The target is a four helix bundle protein from Polycyclovorans algicola.

Target sequence: MSTPLALPLAVDACRELIVWMVNELYQFPRSQRYTLGTRIETLLLEVLERLLLSTCARPSEQARHLEPANAKLDLLRHLWRVALEVKAVAPKTHSHAAERLLDIAKQVGGWRRARGAP

Starting minibinder sequence: QFIDTFFEFIDELIELARELDRESDDDDDDRRRRMRHLRSIRRAVNRVERRVLRKFRKKDEASFFERRLLRLFMSIIRRLSRKINERLSSS

Co-folded model of the target and the binder:
Amino acid sequence: MSTPLALPLAVDACRELIVWMVNELYQFPRSQRYTLGTRIETLLLEVLERLLLSTCARPSEQARHLEPANAKLDLLRHLWRVALEVKAVAPKTHSHAAERLLDIAKQVGGWRRARGAP
Amino acid sequence: QFIDTFFEFIDELIELARELDRESDDDDDDRRRRMRHLRSIRRAVNRVERRVLRKFRKKDEASFFERRLLRLFMSIIRRLSRKINERLSSS
Repeated sequence: MSTPLALPLAVDACRELIVWMVNELYQFPRSQRYTLGTRIETLLLEVLERLLLSTCARPSEQARHLEPANAKLDLLRHLWRVALEVKAVAPKTHSHAAERLLDIAKQVGGWRRARGAP
Repeated sequence: QFIDTFFEFIDELIELARELDRESDDDDDDRRRRMRHLRSIRRAVNRVERRVLRKFRKKDEASFFERRLLRLFMSIIRRLSRKINERLSSS
């Protein structure tokens, strides 16, 4: 049974997506795996990094992490669309992760407002 | 698998950070109990740090992804330790 009060929803959603996504990125065709795939992986880890740092930060410093997290999520969602366009992922797989990325972005937005971020 | 174990460490760090946040919201009616709890959290953070470093050191080849995760853990551990030490020294 998960412990929802132990983790912010955005952090939990991001972690679960990373576990799922690592397997999907490993399956990219070789031509995209170590370029586009690595870039997507890096951005997703950077989002998680910022969210975890925000969890550990004083309220006055949380926006410093949540703003870059939001920007990285925007870029990540764009690159994920590129992955569909170059056929590195199937449409159903793309839609699944695209929905989860949007959900994380919405939760980050909510977290920013709850902590008084501009 | 190393990735799964690494996320178990992330779960432990998040719970410790949450525990620390809860301590800052408590009423200030028992300073000694609060200080003992803060020191307990510090010991737990140090224990997680040692376990992570031990796991990473035993790995023959660490991927770019795994090295990035280690850097993330170390950054979080350092921030948590700093926060805890500040509270312990401000009593």

All structures and binding outcomes here come from computation, and none from experiment.

## Trial 1: Ser90Glu

With Ser90Glu, at the end of the binder's helix 3, the design ranks about level with the start, which remains the current lead. Neither serine nor glutamate makes lasting contact with the target. Other contacts shift without net benefit: binder Arg68, for example, moves its salt bridge from target Glu46 to Glu41.

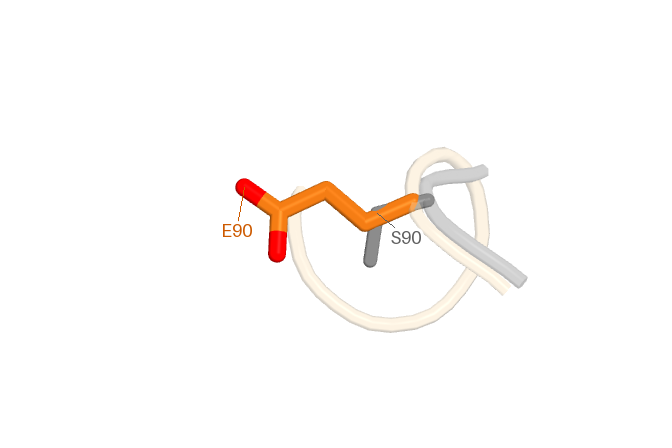
Ser90Glu, with the old side chain (gray) overlaid on the pose of the new one (orange); target residues are blue in the close-ups, but none is near enough here. Each close-up shows one of several predicted models, with close polar atoms joined by dashes; the discussion ignores those that don't recur across predictions.

## Trial 2: Arg68Glu

Arg68Glu, in helix 3, is expected to reduce affinity. The starting arginine lies against target Leu45 and forms a salt bridge with Glu46. The mutant cannot be placed reliably on the target, plausibly in part because it brings a negative charge to an acidic patch.

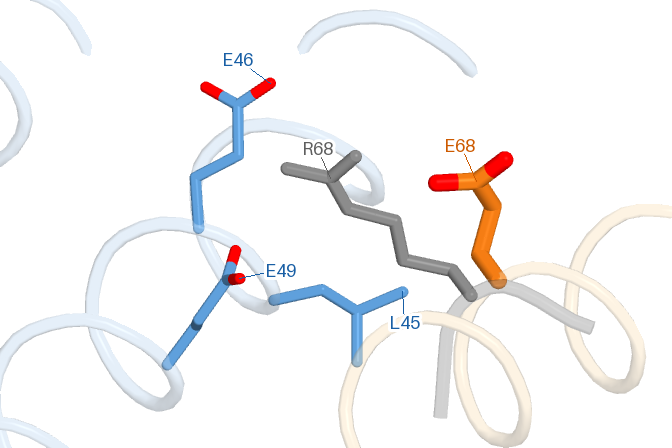
Arg68Glu with target Leu45, Glu46 and Glu49.

## Trial 3: Ile14Val

Ile14Val, in helix 1, is superior by the score and becomes the current lead. Isoleucine rests against target Leu52, whereas valine, one carbon smaller, meets Leu7 and Thr55. Binder Leu80 loses contact with target Cys56, so the shorter side chain may let the helices settle a little differently.

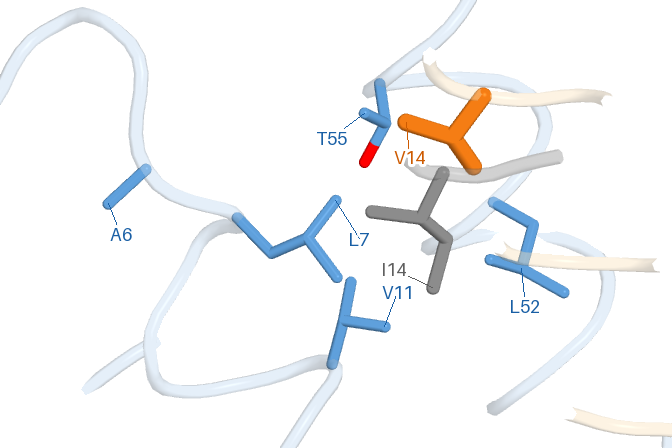
Ile14Val with target Ala6, Leu7, Val11, Leu52 and Thr55.

## Trial 4: Lys83Asn

Lys83Asn leaves predicted affinity essentially unchanged and is not kept. In the current lead, this helix 3 lysine only grazes target Cys56, Ala57 and Arg58, and asparagine just brushes Arg58. Such marginal contacts seem to contribute little.

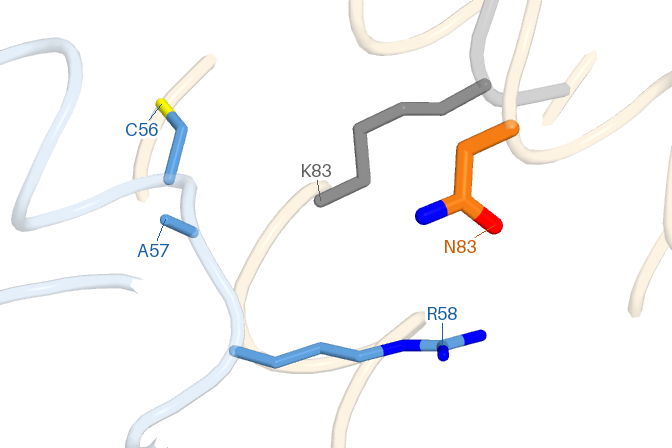
Lys83Asn with target Cys56, Ala57 and Arg58.

## Trial 5: Ile3Ser

Ile3Ser ranks lower than the current lead. Near the start of helix 1, isoleucine makes a hydrophobic contact with target Val19. Small, polar serine is probably a poor substitute, although the mutant's modelled position is too uncertain to show its contacts.

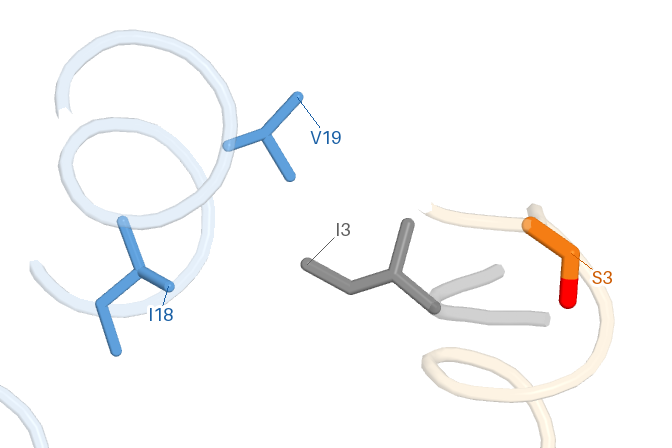
Ile3Ser with target Ile18 and Val19.

## Trial 6: Ile3Tyr

Ile3Tyr, at the same position, is inferior by the score and again gives no dependable binding geometry. With both a smaller and a larger replacement falling behind, the surface at target Val19 appears to suit a medium-sized aliphatic side chain. Ile3 stays.

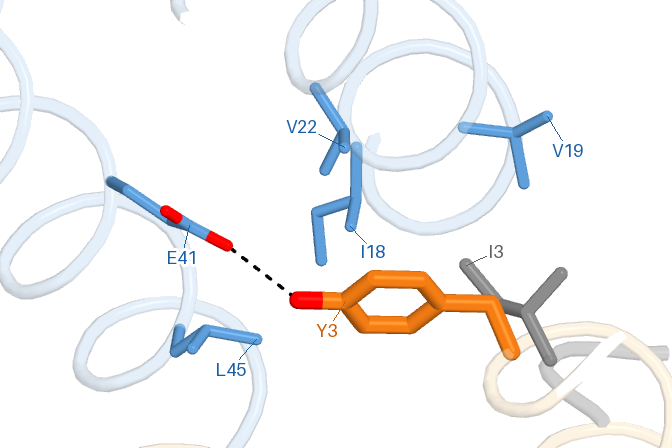
Ile3Tyr with target Ile18, Val19, Val22, Glu41 and Leu45.

## Trial 7: Ala17Leu

The helix 1 mutation Ala17Leu is expected to reduce affinity. Alanine and leucine both sit against target Cys56, so the extra bulk finds no new partner. Crowding is possible, but the contacts alone do not explain the drop.

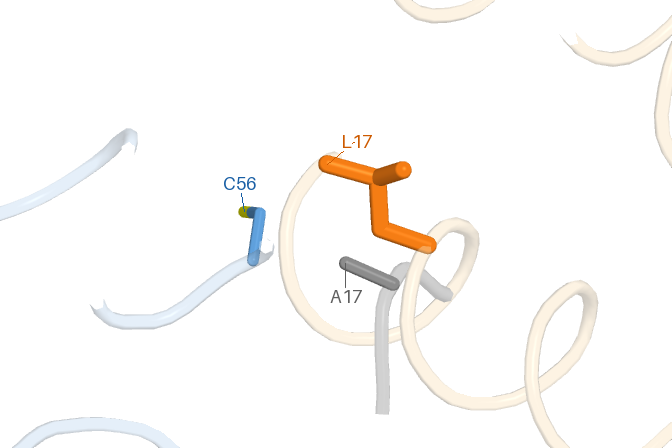
Ala17Leu with target Cys56.

## Trial 8: Arg18Val

The design ranks lower with Arg18Val. This helix 1 arginine donates a hydrogen bond to the backbone of target Ala6, in the loop near the N-terminus. Valine makes a nonpolar contact with target Leu5 instead, which apparently does not repay the lost bond.

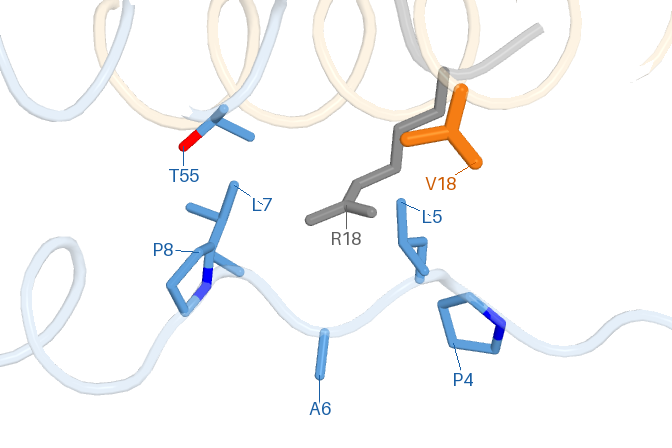
Arg18Val with target Pro4, Leu5, Ala6, Leu7, Pro8 and Thr55.

## Trial 9: Ser24Ala

Ser24Ala, farther along helix 1, is equivalent by the score, and the current lead stands. Serine has no consistent target partner in that design, and alanine only skims target Arg58, so removing the hydroxyl seems to cost little.

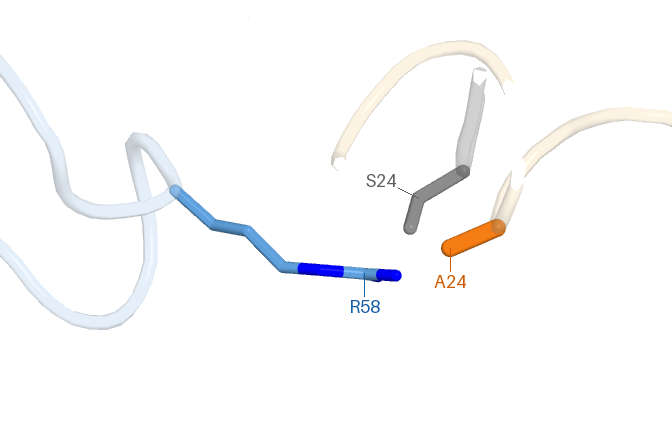
Ser24Ala with target Arg58.

## Trial 10: Arg18Met

Reduced affinity is expected from Arg18Met. Methionine has much of arginine's length, but its side chain cannot donate the hydrogen bond to target Ala6 and finds no stable contact. Together with the valine result, this suggests that the polar tip is what matters here.

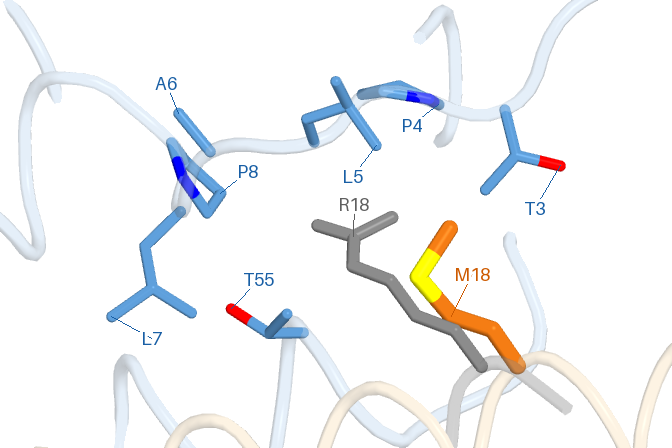
Arg18Met beside the target's N-terminal residues Thr3 to Pro8, and Thr55.

## Trial 11: Ser63Tyr

Ser63Tyr, in the loop before helix 3, is inferior by the score. Neither side chain engages the target persistently, and the one change elsewhere is an added contact between binder Leu69 and target Leu45. The contacts leave this loss unexplained.

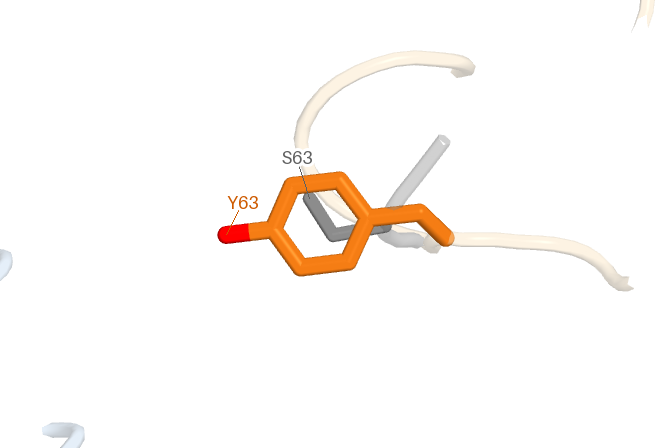
Ser63Tyr, with the old binder overlaid on the new pose and no target residue near enough to draw.

## Trial 12: Ile76Trp

Ile76Trp ranks far lower than the current lead. Isoleucine projects from helix 3 onto target Leu52, in the hydrophobic middle of the interface. With tryptophan, no trustworthy arrangement of the complex emerges, probably because its large rings do not fit between the helices.

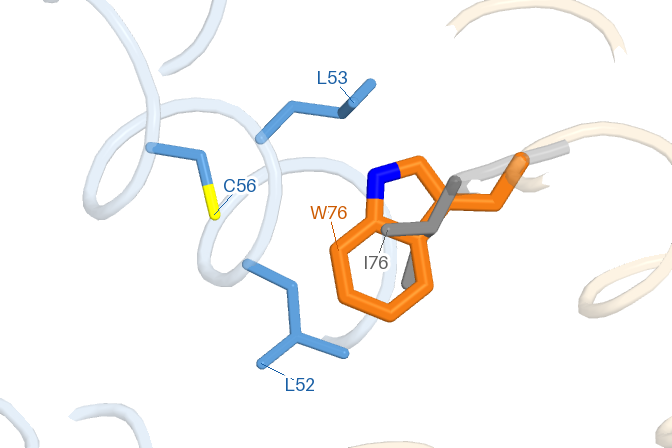
Ile76Trp with target Leu52, Leu53 and Cys56.

## Trial 13: Arg68Lys

Arg68Lys is expected to reduce affinity. In the current lead, this helix 3 arginine hydrogen-bonds to target Thr42 and leans on Thr42 and Leu45. Lysine keeps the charge, yet its placement is uncertain, as glutamate's was. Arginine's reach and broad hydrogen-bonding head therefore seem to matter beyond charge alone.

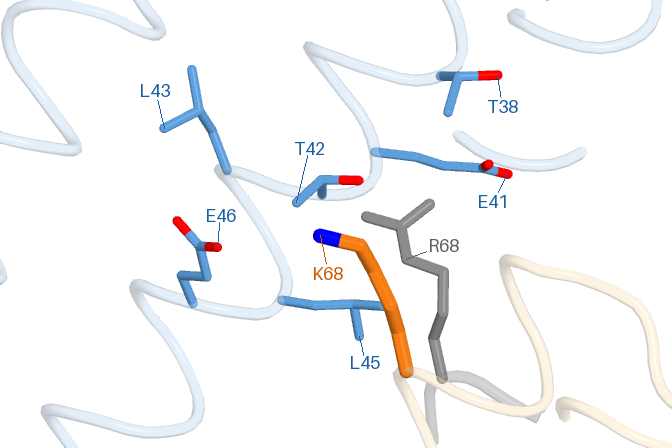
Arg68Lys with target Thr38, Glu41, Thr42, Leu43, Leu45 and Glu46.

## Trial 14: Asp11Gly and Glu15Gly

Together, Asp11Gly and Glu15Gly in helix 1 are expected to enhance affinity, and the pair joins Val14 in the current lead. Asp11 only grazes target Leu7 and Arg15, while Glu15 has no regular partner. Both glycines lightly touch target Leu5, and binder Phe65 loses contact with target Glu41.

Glycine usually destabilizes helices, but removing two acidic side chains may make room for the target's N-terminal loop. Neither mutation is tested alone, so the credit cannot be divided.

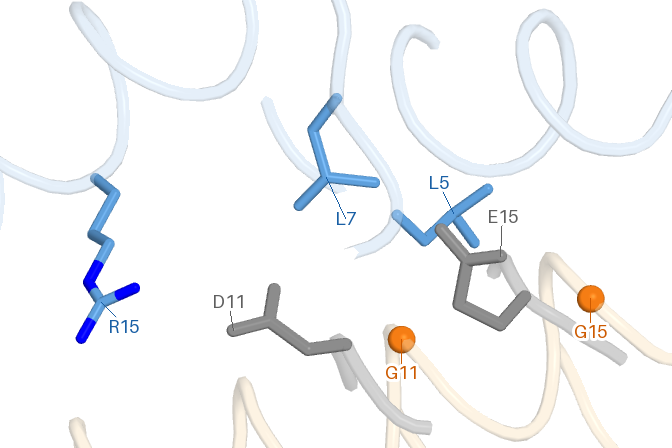
Asp11Gly and Glu15Gly with target Leu5, Leu7 and Arg15.

## Trial 15: Phe7Tyr

By the score, Phe7Tyr is far inferior. In helix 1, phenylalanine nestles against target Leu7, Arg15 and Leu48. Tyrosine still touches Arg15 and adds a hydrogen bond to it, but loses both leucines, and binder Asp4 loses its salt bridge to Arg15. The hydroxyl seems to draw the ring out of a hydrophobic site, a cost that new contacts by binder Phe6 and Arg18 do not offset.

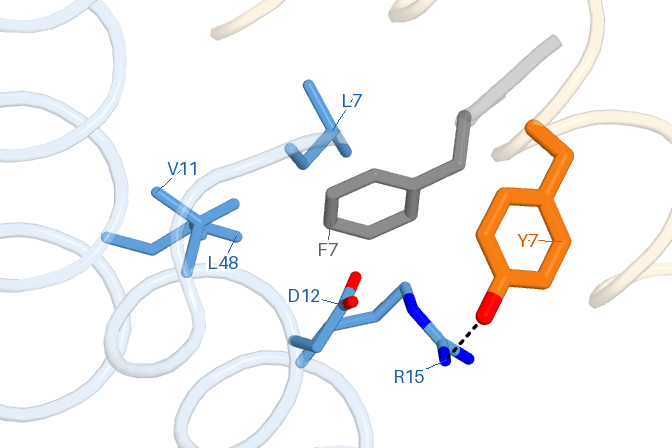
Phe7Tyr with target Leu7, Val11, Asp12, Arg15 and Leu48.

## Trial 16: Ala17Leu

Made this time in the glycine-containing lead, Ala17Leu ranks far lower. The helix 1 contact with target Cys56 persists, but binder Asp21 no longer rests on target Arg58, nor binder Arg68 on target Thr42. These losses suggest that leucine props the two proteins apart, which would also fit its earlier result.

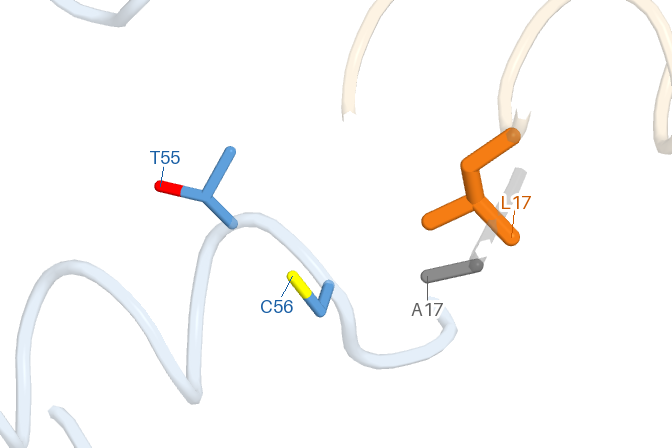
Ala17Leu with target Thr55 and Cys56.

## Trial 17: Leu72Ile

Leu72Ile, in helix 3, is expected to enhance affinity greatly and is kept. Leucine contacts target Leu48 and Glu49, whereas isoleucine, branched closer to the backbone, contacts Leu45 and Glu49. Binder Arg68 trades its contacts with target Thr42 for a salt bridge to Glu46, while binder Phe6 and Arg18 gain packing against target Leu52 and Leu5, respectively. A change of shape at constant size appears to reseat both helices.

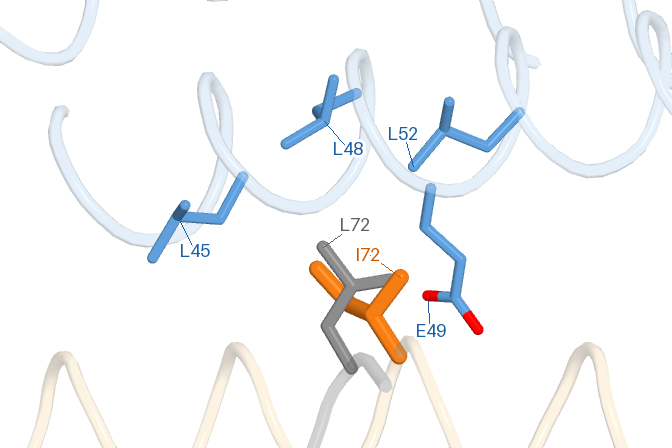
Leu72Ile with target Leu45, Leu48, Glu49 and Leu52.

## The final design

The best design overall carries Asp11Gly, Ile14Val, Glu15Gly and Leu72Ile. It ranks far higher than the start, and its interface is predicted with confidence.

Final sequence: QFIDTFFEFIGELVGLARELDRESDDDDDDRRRRMRHLRSIRRAVNRVERRVLRKFRKKDEASFFERRLLRIFMSIIRRLSRKINERLSSS

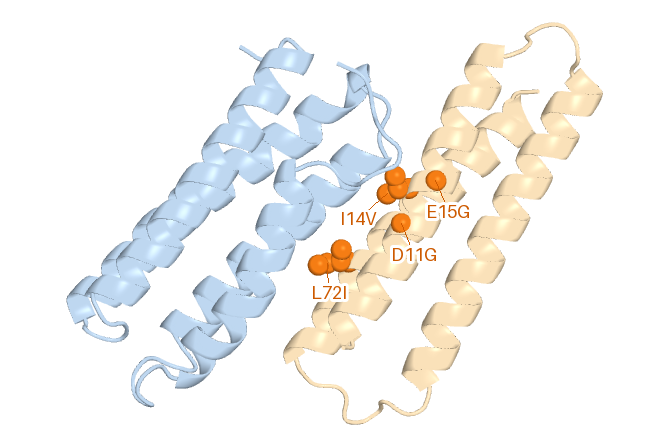
The final complex, with the target pale blue, the binder pale orange and the side chains that differ from the start as orange spheres.

## What this target wants

The predictions favor closely fitted nonpolar side chains on binder helices 1 and 3. On helix 1, Ile3 covers target Val19, Phe7 sits among Leu7, Arg15 and Leu48, and Phe6 and Ile10 meet Leu52. Smaller residues follow, with Val14 on target Thr55 and Ala17 on Cys56. On helix 3, Phe65 covers target Ile18, Val22 and Leu45, Ile72 meets Leu45 and Glu49, and Ile76 lies on Leu52 and Leu53.

Around this core, the models prefer arginine at binder position 18, to bond with the backbone of the target's N-terminal loop, and at 68, beside target Glu46. Binder Asp4 and Asp21 pair with target Arg15 and Arg58, and glycines at binder positions 11 and 15 are favored as a pair.

The predictions argue against added bulk at binder positions 17 and 76, serine or tyrosine at 3, tyrosine at 7 or 63, and the tested replacements for Arg18 and Arg68. The substitutions at 24, 83 and 90 make little computed difference.